An antibody Fv against dTDP-4-dehydrorhamnose 3,5-epimerase

The starting design was an antibody Fv that lay mainly across surface loops of dTDP-4-dehydrorhamnose 3,5-epimerase from Cytophagales. All structures and binding effects described here were computed, not measured.

Target sequence: MKKLDSFPGGAFLFESHHFEDERGIFLKVFNTDNSFLNDYTVRQINYVTSVEKHTLRGLHYQRDTNAESKIFRVISGAAQVAFVDVRTDSPTYLQASTVVLDNPKRAVAIPRGFATGYLTLTAHTVMLYLADNDYNVGAEAGLLWNDPKLNINWQIKNPILSEKDKGWSIVSN

Starting design: VH: EVQLQESGAELMKPGASVKISCKATGYIITEYYTEWIKQRPGHSLEWIGEIFLKFDEIYYNEKVKGKVTFTADASSNTAYMQLSSLTSEDSAVYYCARDKRTIDYWGQGTTLTVSS VL: DIELTQSPATLSVTPGDSVSLSCRASQSVYYNLHWYQQKSHESPRLLIKYVSSLESGIPSRFSGSGSGTDFTLSINSVETEDFGVYFCQQPENKTLTFGGGTKLDIK

The predicted pose of the binder on its target:
Amino acid sequence: MKKLDSFPGGAFLFESHHFEDERGIFLKVFNTDNSFLNDYTVRQINYVTSVEKHTLRGLHYQRDTNAESKIFRVISGAAQVAFVDVRTDSPTYLQASTVVLDNPKRAVAIPRGFATGYLTLTAHTVMLYLADNDYNVGAEAGLLWNDPKLNINWQIKNPILSEKDKGWSIVSN
Amino acid sequence: EVQLQESGAELMKPGASVKISCKATGYIITEYYTEWIKQRPGHSLEWIGEIFLKFDEIYYNEKVKGKVTFTADASSNTAYMQLSSLTSEDSAVYYCARDKRTIDYWGQGTTLTVSS
Amino acid sequence: DIELTQSPATLSVTPGDSVSLSCRASQSVYYNLHWYQQKSHESPRLLIKYVSSLESGIPSRFSGSGSGTDFTLSINSVETEDFGVYFCQQPENKTLTFGGGTKLDIK
């Protein structure tokens, strides 16, 4: 495992162990042995497909003790992942970062206390993500994807979103 | 720094075609949407459509389908709108504008007059 | 297409007056509502984005409010440079639409 980049608030991009021969690629999606993920307790593994390119999901987080750390990996296709620090005591509070995942050998690890989302850049994009806490509908919260205070530099302006994701409140009025 | 420079005023006869240019300075035109907007004298702004070549996206307002064609040339950093089969209804000021999150910069406008 | 209805069509005021301009959408546009100013013989200029966020360089006497379908642009103490036409605009459903405009005239 090799750390490739770091982002404000503690998120980081990494390359997983992989081996390639004439048959294809072997990829360690997750491991704890000799890994900076050795303390990560997997509670969920989610497989998400998006039929259309430019599908946007997020921004989502869970409140307080239900907060979750996530690891995103694009298995097929490409996505621009965004993450925003929502820890009110953090020196990086409301700072947003993005990273493009277009290679299944790479993943982004995002700490607890971040709102997360992604924009697909190809049709039939497959995202796999891990979470270290359980889903709790009562703790679910979100940020508006295009909130001007977050100033996220999304690659396109009219993504496909659910009604729920269009309806999150803005941070400023 | 950021500027959009449109081609000059055009006086045209009915049935002709015209091509309006929009040269971008201070940014790479293929990295943004270029919006085209019509304004007839005393009327509101009417969206014609948009082009974003990074993802091969071209969208036309259904009201102008078959009337307009958008192109862009990355080497000259210029977007184009061609209007065909001109009528007096096409007499207006035509704006190009930059968009990615909001329409933040506008060209100076191109006045098209179609006299019958 | 989402229709935007602006009212009043014309508003005549004396400099120093405070005014409110209305924009109503035919269906919810959430917070995706922007305001532009067009002075005589000029291109439009972005004033307010996402209902209430002032564009850089816009005087603080301008403000915006609302959500969903009902939106308001307010000008506290109108100045002579503020006369012109004001348009609301929305980008939802891949079709950009503008309101009909409100002309702010000197009384």

With each chain numbered sequentially, heavy E35, E50 and D99 formed salt bridges with target K157, while heavy Y33, F52 and F55 gathered around target I156. Light Y31 rested on target L144 and I170, light Y50 covered target N146 and P148, and light E92 paired with target K166. Each mutant was made from the best design so far, called the parent, and compared with it.

The first mutant was heavy F55Y + light Y50D. The phenylalanine had lain against target Q155 and I156, and the tyrosine against target N146 and P148. Modeling suggested that the pair greatly loosened binding. No reliable binding position emerged, so new contacts could not be read. A short, charged aspartate may be a poor replacement for a ring lying on proline, although the added heavy-chain hydroxyl could also have mattered.

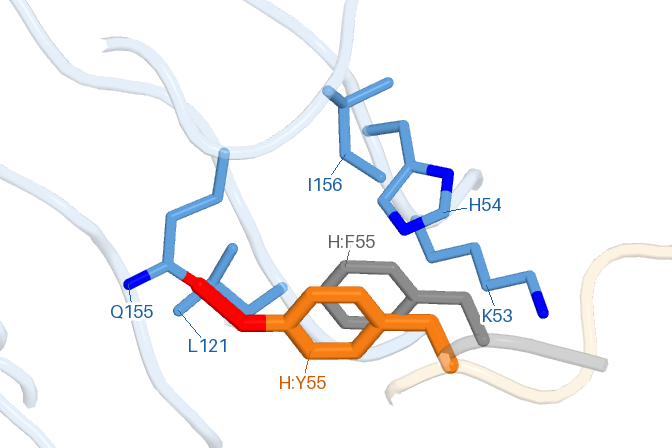
Heavy F55Y near target K53, H54, L121, Q155 and I156, with the old side chain gray, the new one orange and target residues blue. The close-ups each come from a single predicted structure, whose polar contacts are dashed; the description keeps to bonds found in a majority of the models.

Heavy D99P + light Y50N replaced a salt-bridge partner of target K157 and the same ring over target P148. Predicted affinity trailed far behind the parent's, and the Fv could not be placed with confidence. Proline removes the charge and constrains the backbone, while asparagine offers little nonpolar surface; either could have been responsible.

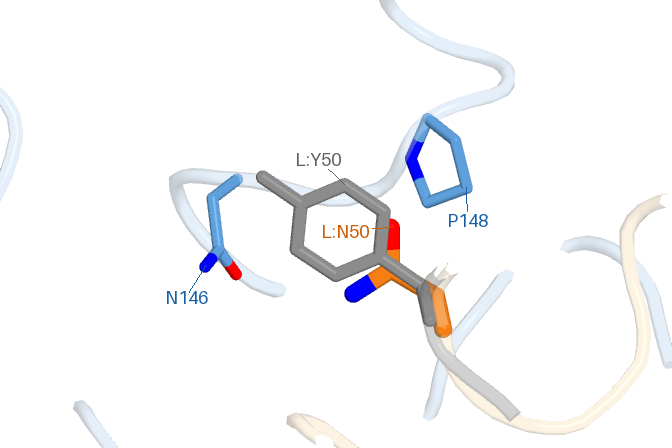
Light Y50N, laid onto the parent's pose, beside target N146 and P148.

In heavy I29F + heavy E57D, the isoleucine had made no lasting target contact, and the glutamate had hydrogen-bonded to target H54. The model suggested enhanced recognition, and this mutant became the parent. Heavy F29 also lacked a stable contact, but D57 formed a salt bridge with target K53. The shorter acid plausibly suited that lysine, though neither substitution was tested alone.

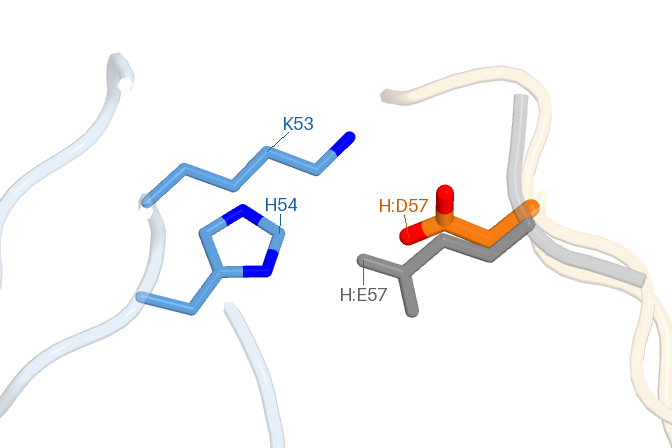
Heavy E57D with target K53 and H54.

Heavy Y33G + light Y50R exchanged two tyrosines. The first had pressed against target I156 and K157 and hydrogen-bonded to the K157 backbone; the second had covered target N146 and P148. Predicted affinity fell sharply, with no dependable model of the complex. Glycine may have made the heavy loop too flexible, or arginine may have fitted the proline patch poorly.

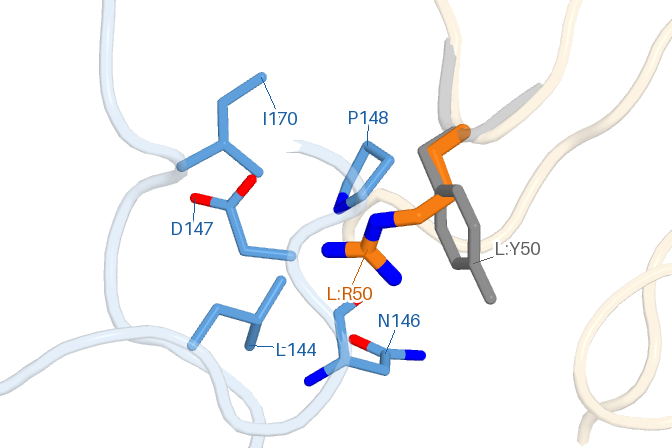
Light Y50R, laid onto the parent's pose, among target L144, N146, D147, P148 and I170.

Heavy F55T + light S53I altered a ring now touching target H54, Q155 and I156, and a serine resting on target P148. Computed binding stayed about level, and the parent was kept. Heavy T55 reached only target H54, while light I53 still met P148. Light Y50 lost its contact with target N146, and light E92 its salt bridge. Better nonpolar contact between isoleucine and proline may have offset these losses.

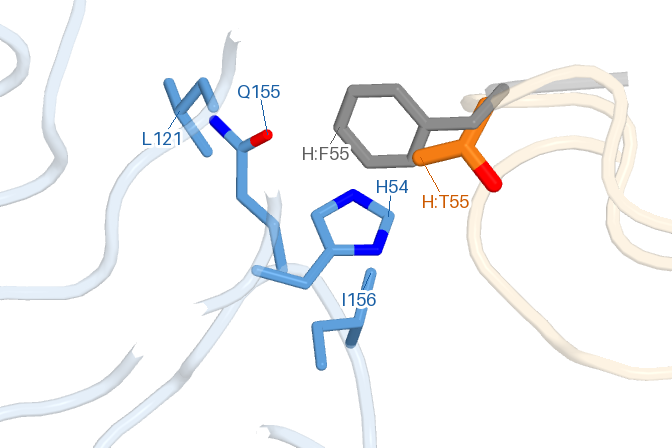
Heavy F55T with target H54, L121, Q155 and I156.

In heavy R101Q + light N93T, the arginine had hydrogen-bonded to target N151, and the asparagine had no regular partner on the target. The mutant's modeled affinity was higher, and both substitutions were carried forward. Heavy Q101 bonded to the backbone of target I152. Light T93 grazed target N158, which gained a hydrogen bond from the light P91 backbone, although heavy F55 left target Q155. Glutamine can both donate and accept hydrogen bonds, which may suit an exposed loop backbone, but either chain could have supplied the gain.

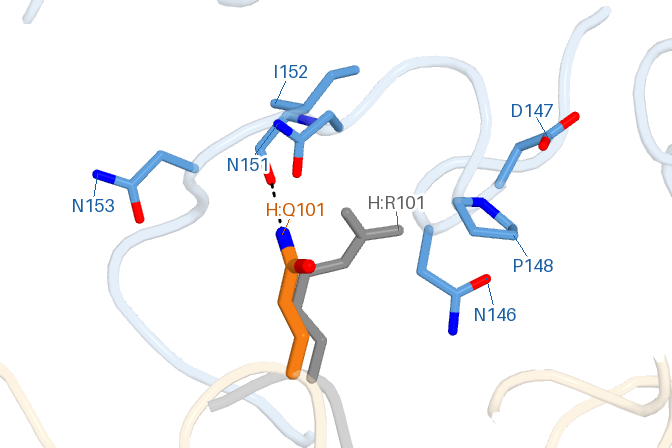
Heavy R101Q beside target N146, P148, N151, I152 and N153.

Heavy E35L + light S53K replaced one of the acids paired with target K157 and the serine on target P148. The modeled complex suggested essentially unchanged binding, so the parent remained. Heavy L35 only brushed target K157, and light K53 lay against P148. The remaining acids may have been enough to satisfy the target lysine.

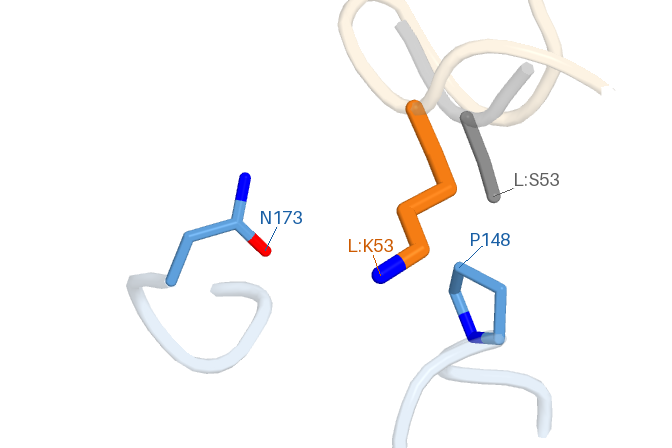
Light S53K with target P148 and N173.

In heavy K54Q + light P91L, the lysine had hydrogen-bonded to target Q155, and the proline backbone to target N158. Predicted affinity roughly equaled that of the parent, which was retained. Heavy Q54 preserved the bond, suggesting that it needed no positive charge. Light L91 settled against target K157 and N158, the light T93 backbone bonded to N158, and light E92 leaned on target K166. These added contacts brought no evident advantage.

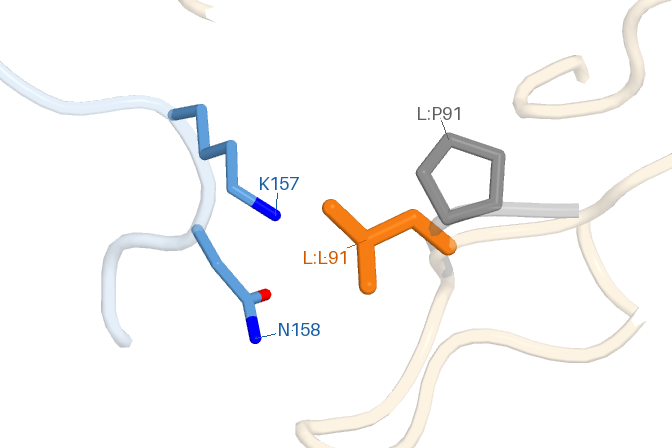
Light P91L with target K157 and N158.

Heavy Y33F + heavy D99E removed the hydroxyl from the tyrosine on target I156 and K157, and lengthened an acid paired with K157. The model suggested severely hindered recognition and gave no trustworthy arrangement. Since ring and charge both survived, the geometry around the target lysine may be exacting, with little room for a longer acid.

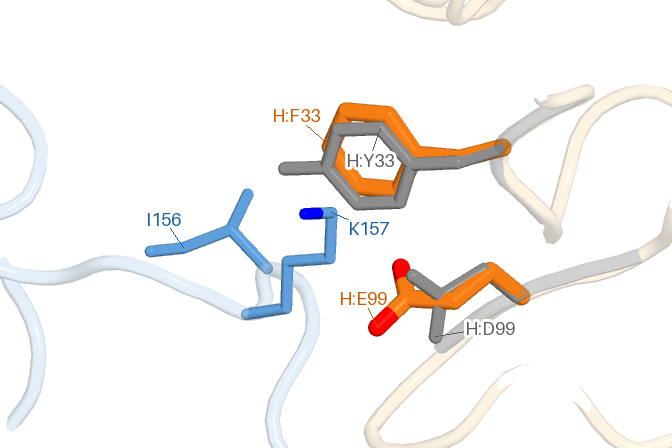
Heavy Y33F and D99E, laid onto the parent's pose, beside target I156 and K157.

Heavy Y33E + light E92M changed that tyrosine again, along with the salt-bridge partner of target K166. Predicted affinity fell steeply, leaving the binding position uncertain. Another carboxylate near the heavy chain's cluster of acids might have been repelled, and methionine could not have kept the light-chain ion pair.

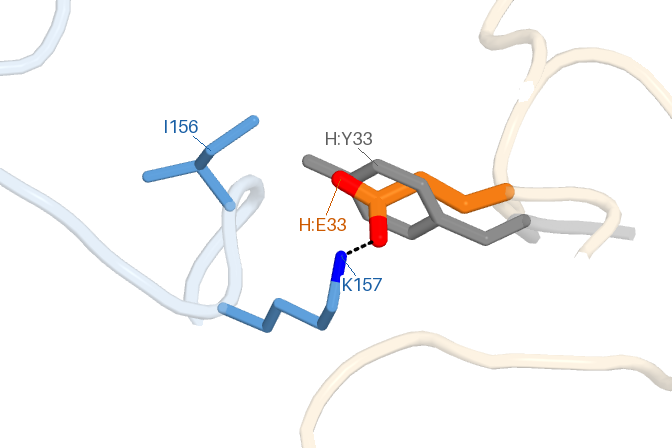
Heavy Y33E with target I156 and K157.

Heavy Y33R + light Y31S replaced the ring on target I156 and K157 and another on target I170. Computed binding went far down, and no convincing complex was found. Arginine would bring positive charge close to the target lysine, while serine would probably leave the isoleucine uncovered.

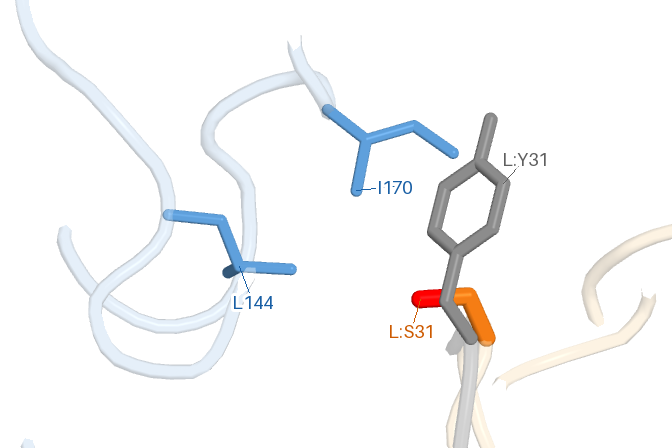
Light Y31S, laid onto the parent's pose, beside target L144 and I170.

Heavy T102A + light L54P involved two loop residues with no persistent target contact. Modeled affinity was higher, and the mutant became the parent. Neither new residue engaged the target, but heavy Q101 shifted its hydrogen bond from the target I152 backbone to N151. The contacts did not explain the gain; altered loop shape is one possibility.

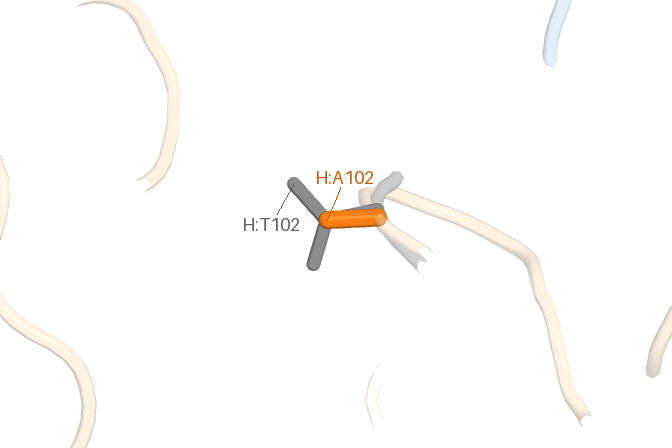
Heavy T102A, with no target residue near enough to be drawn.

In heavy K100A + light Y31W, the lysine had hydrogen-bonded to target N153 and lain along Q155, and the tyrosine had covered target L144 and I170. The modeled complex suggested looser binding. Heavy A100 merely skimmed target K157, light W31 kept the tyrosine's partners, and heavy Y33 slipped off target I156. The lost lysine contacts seem the likelier cause, though tryptophan's bulk cannot be excluded.

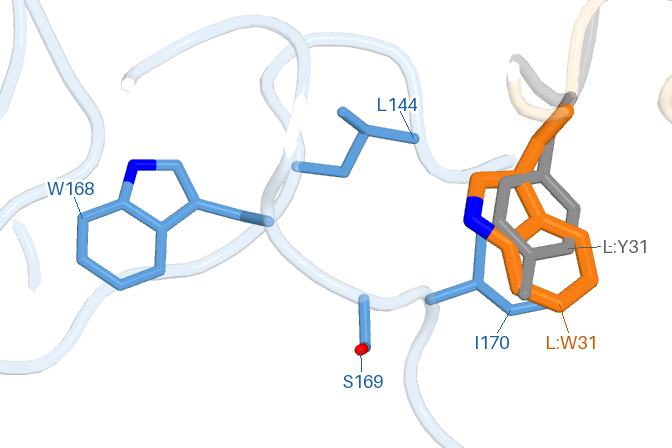
Light Y31W with target L144, W168, S169 and I170.

Heavy F55L + light L96G changed a ring seated on target H54, L121 and I156, and a leucine in glancing contact with target K157. Predicted affinity trailed the parent's by a wide margin. Heavy L55 retained only target H54, light G96 made no stable contact, and heavy D57 lost its salt bridge to target K53. Because threonine at heavy 55 had been tolerated with similarly reduced contact, the glycine may have done much of the harm, perhaps by removing support beside target K157.

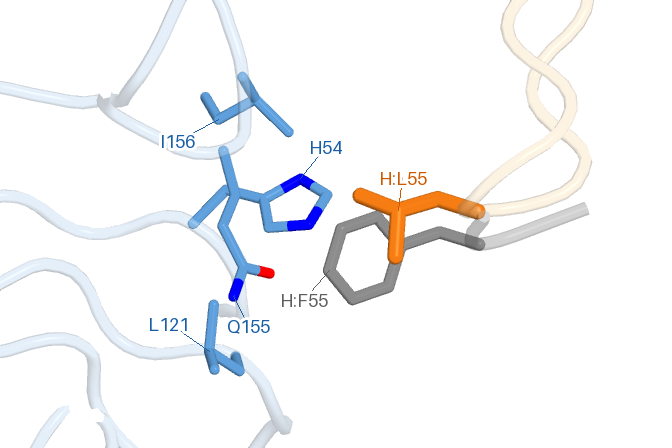
Heavy F55L with target H54, L121, Q155 and I156.

Heavy Y33A + light S53G trimmed the tyrosine that held target I156 and K157, and the serine on target P148. The model suggested enhanced recognition, and both substitutions were kept. Heavy A33 had no lasting contact, and light G53 scarcely reached target P148. However, heavy F52 regained target I156, the heavy F55 backbone bonded to target K53, and heavy K100 made a backbone-to-backbone hydrogen bond with target K157, while heavy Q101 released target N151. Smaller side chains may have let neighboring loops settle closer. The tyrosine was thus dispensable in this parent, and the earlier losses may have reflected the particular replacements or their companion substitutions.

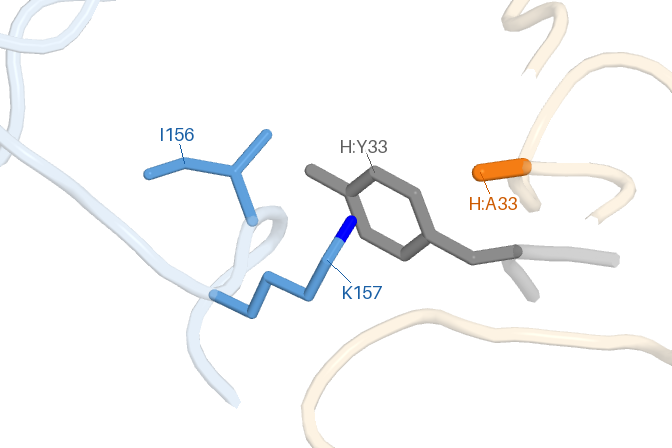
Heavy Y33A with target I156 and K157.

This mutant was the best overall, with a confidently modeled interface and predicted binding far better than at the start. It carried heavy I29F + Y33A + E57D + R101Q + T102A and light S53G + L54P + N93T.

Final design: VH: EVQLQESGAELMKPGASVKISCKATGYIFTEYATEWIKQRPGHSLEWIGEIFLKFDDIYYNEKVKGKVTFTADASSNTAYMQLSSLTSEDSAVYYCARDKQAIDYWGQGTTLTVSS VL: DIELTQSPATLSVTPGDSVSLSCRASQSVYYNLHWYQQKSHESPRLLIKYVSGPESGIPSRFSGSGSGTDFTLSINSVETEDFGVYFCQQPETKTLTFGGGTKLDIK

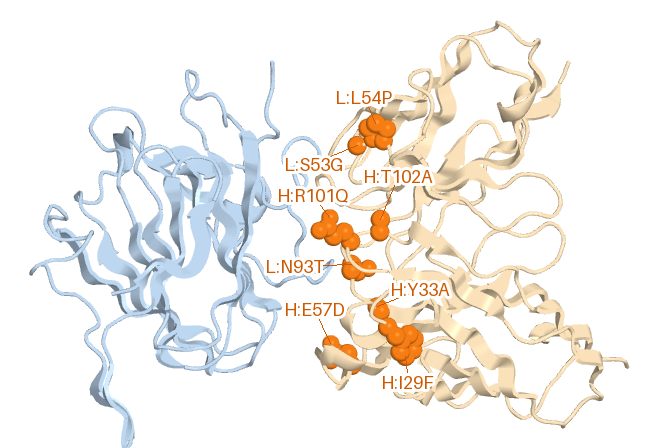
The final complex, with the target pale blue, the binder pale orange and side chains that differ from the start as orange spheres.

The predictions favored a binder organized around target K157, with acids at heavy 50 and 99, preferably aspartate at 99, and light L96 alongside; the acid at heavy 35 appeared optional. In the favored arrangement, heavy F52 and F55 covered target I156, light Y31 covered target L144 and I170, and light Y50 covered target N146 and P148. Heavy D57 and light E92 paired with target K53 and K166, respectively. Heavy K100 and Q101 bonded to the target backbone, the glutamine finally at I152 and W154. Alanine suited heavy 33 in the company of light G53, a position that accepted varied side chains.

The predictions argued against charge at heavy 33, against replacing heavy D99 or light Y50, and against cutting back heavy K100, light Y31 or light L96. Each caution rests on paired substitutions, so none can be assigned to one residue with certainty.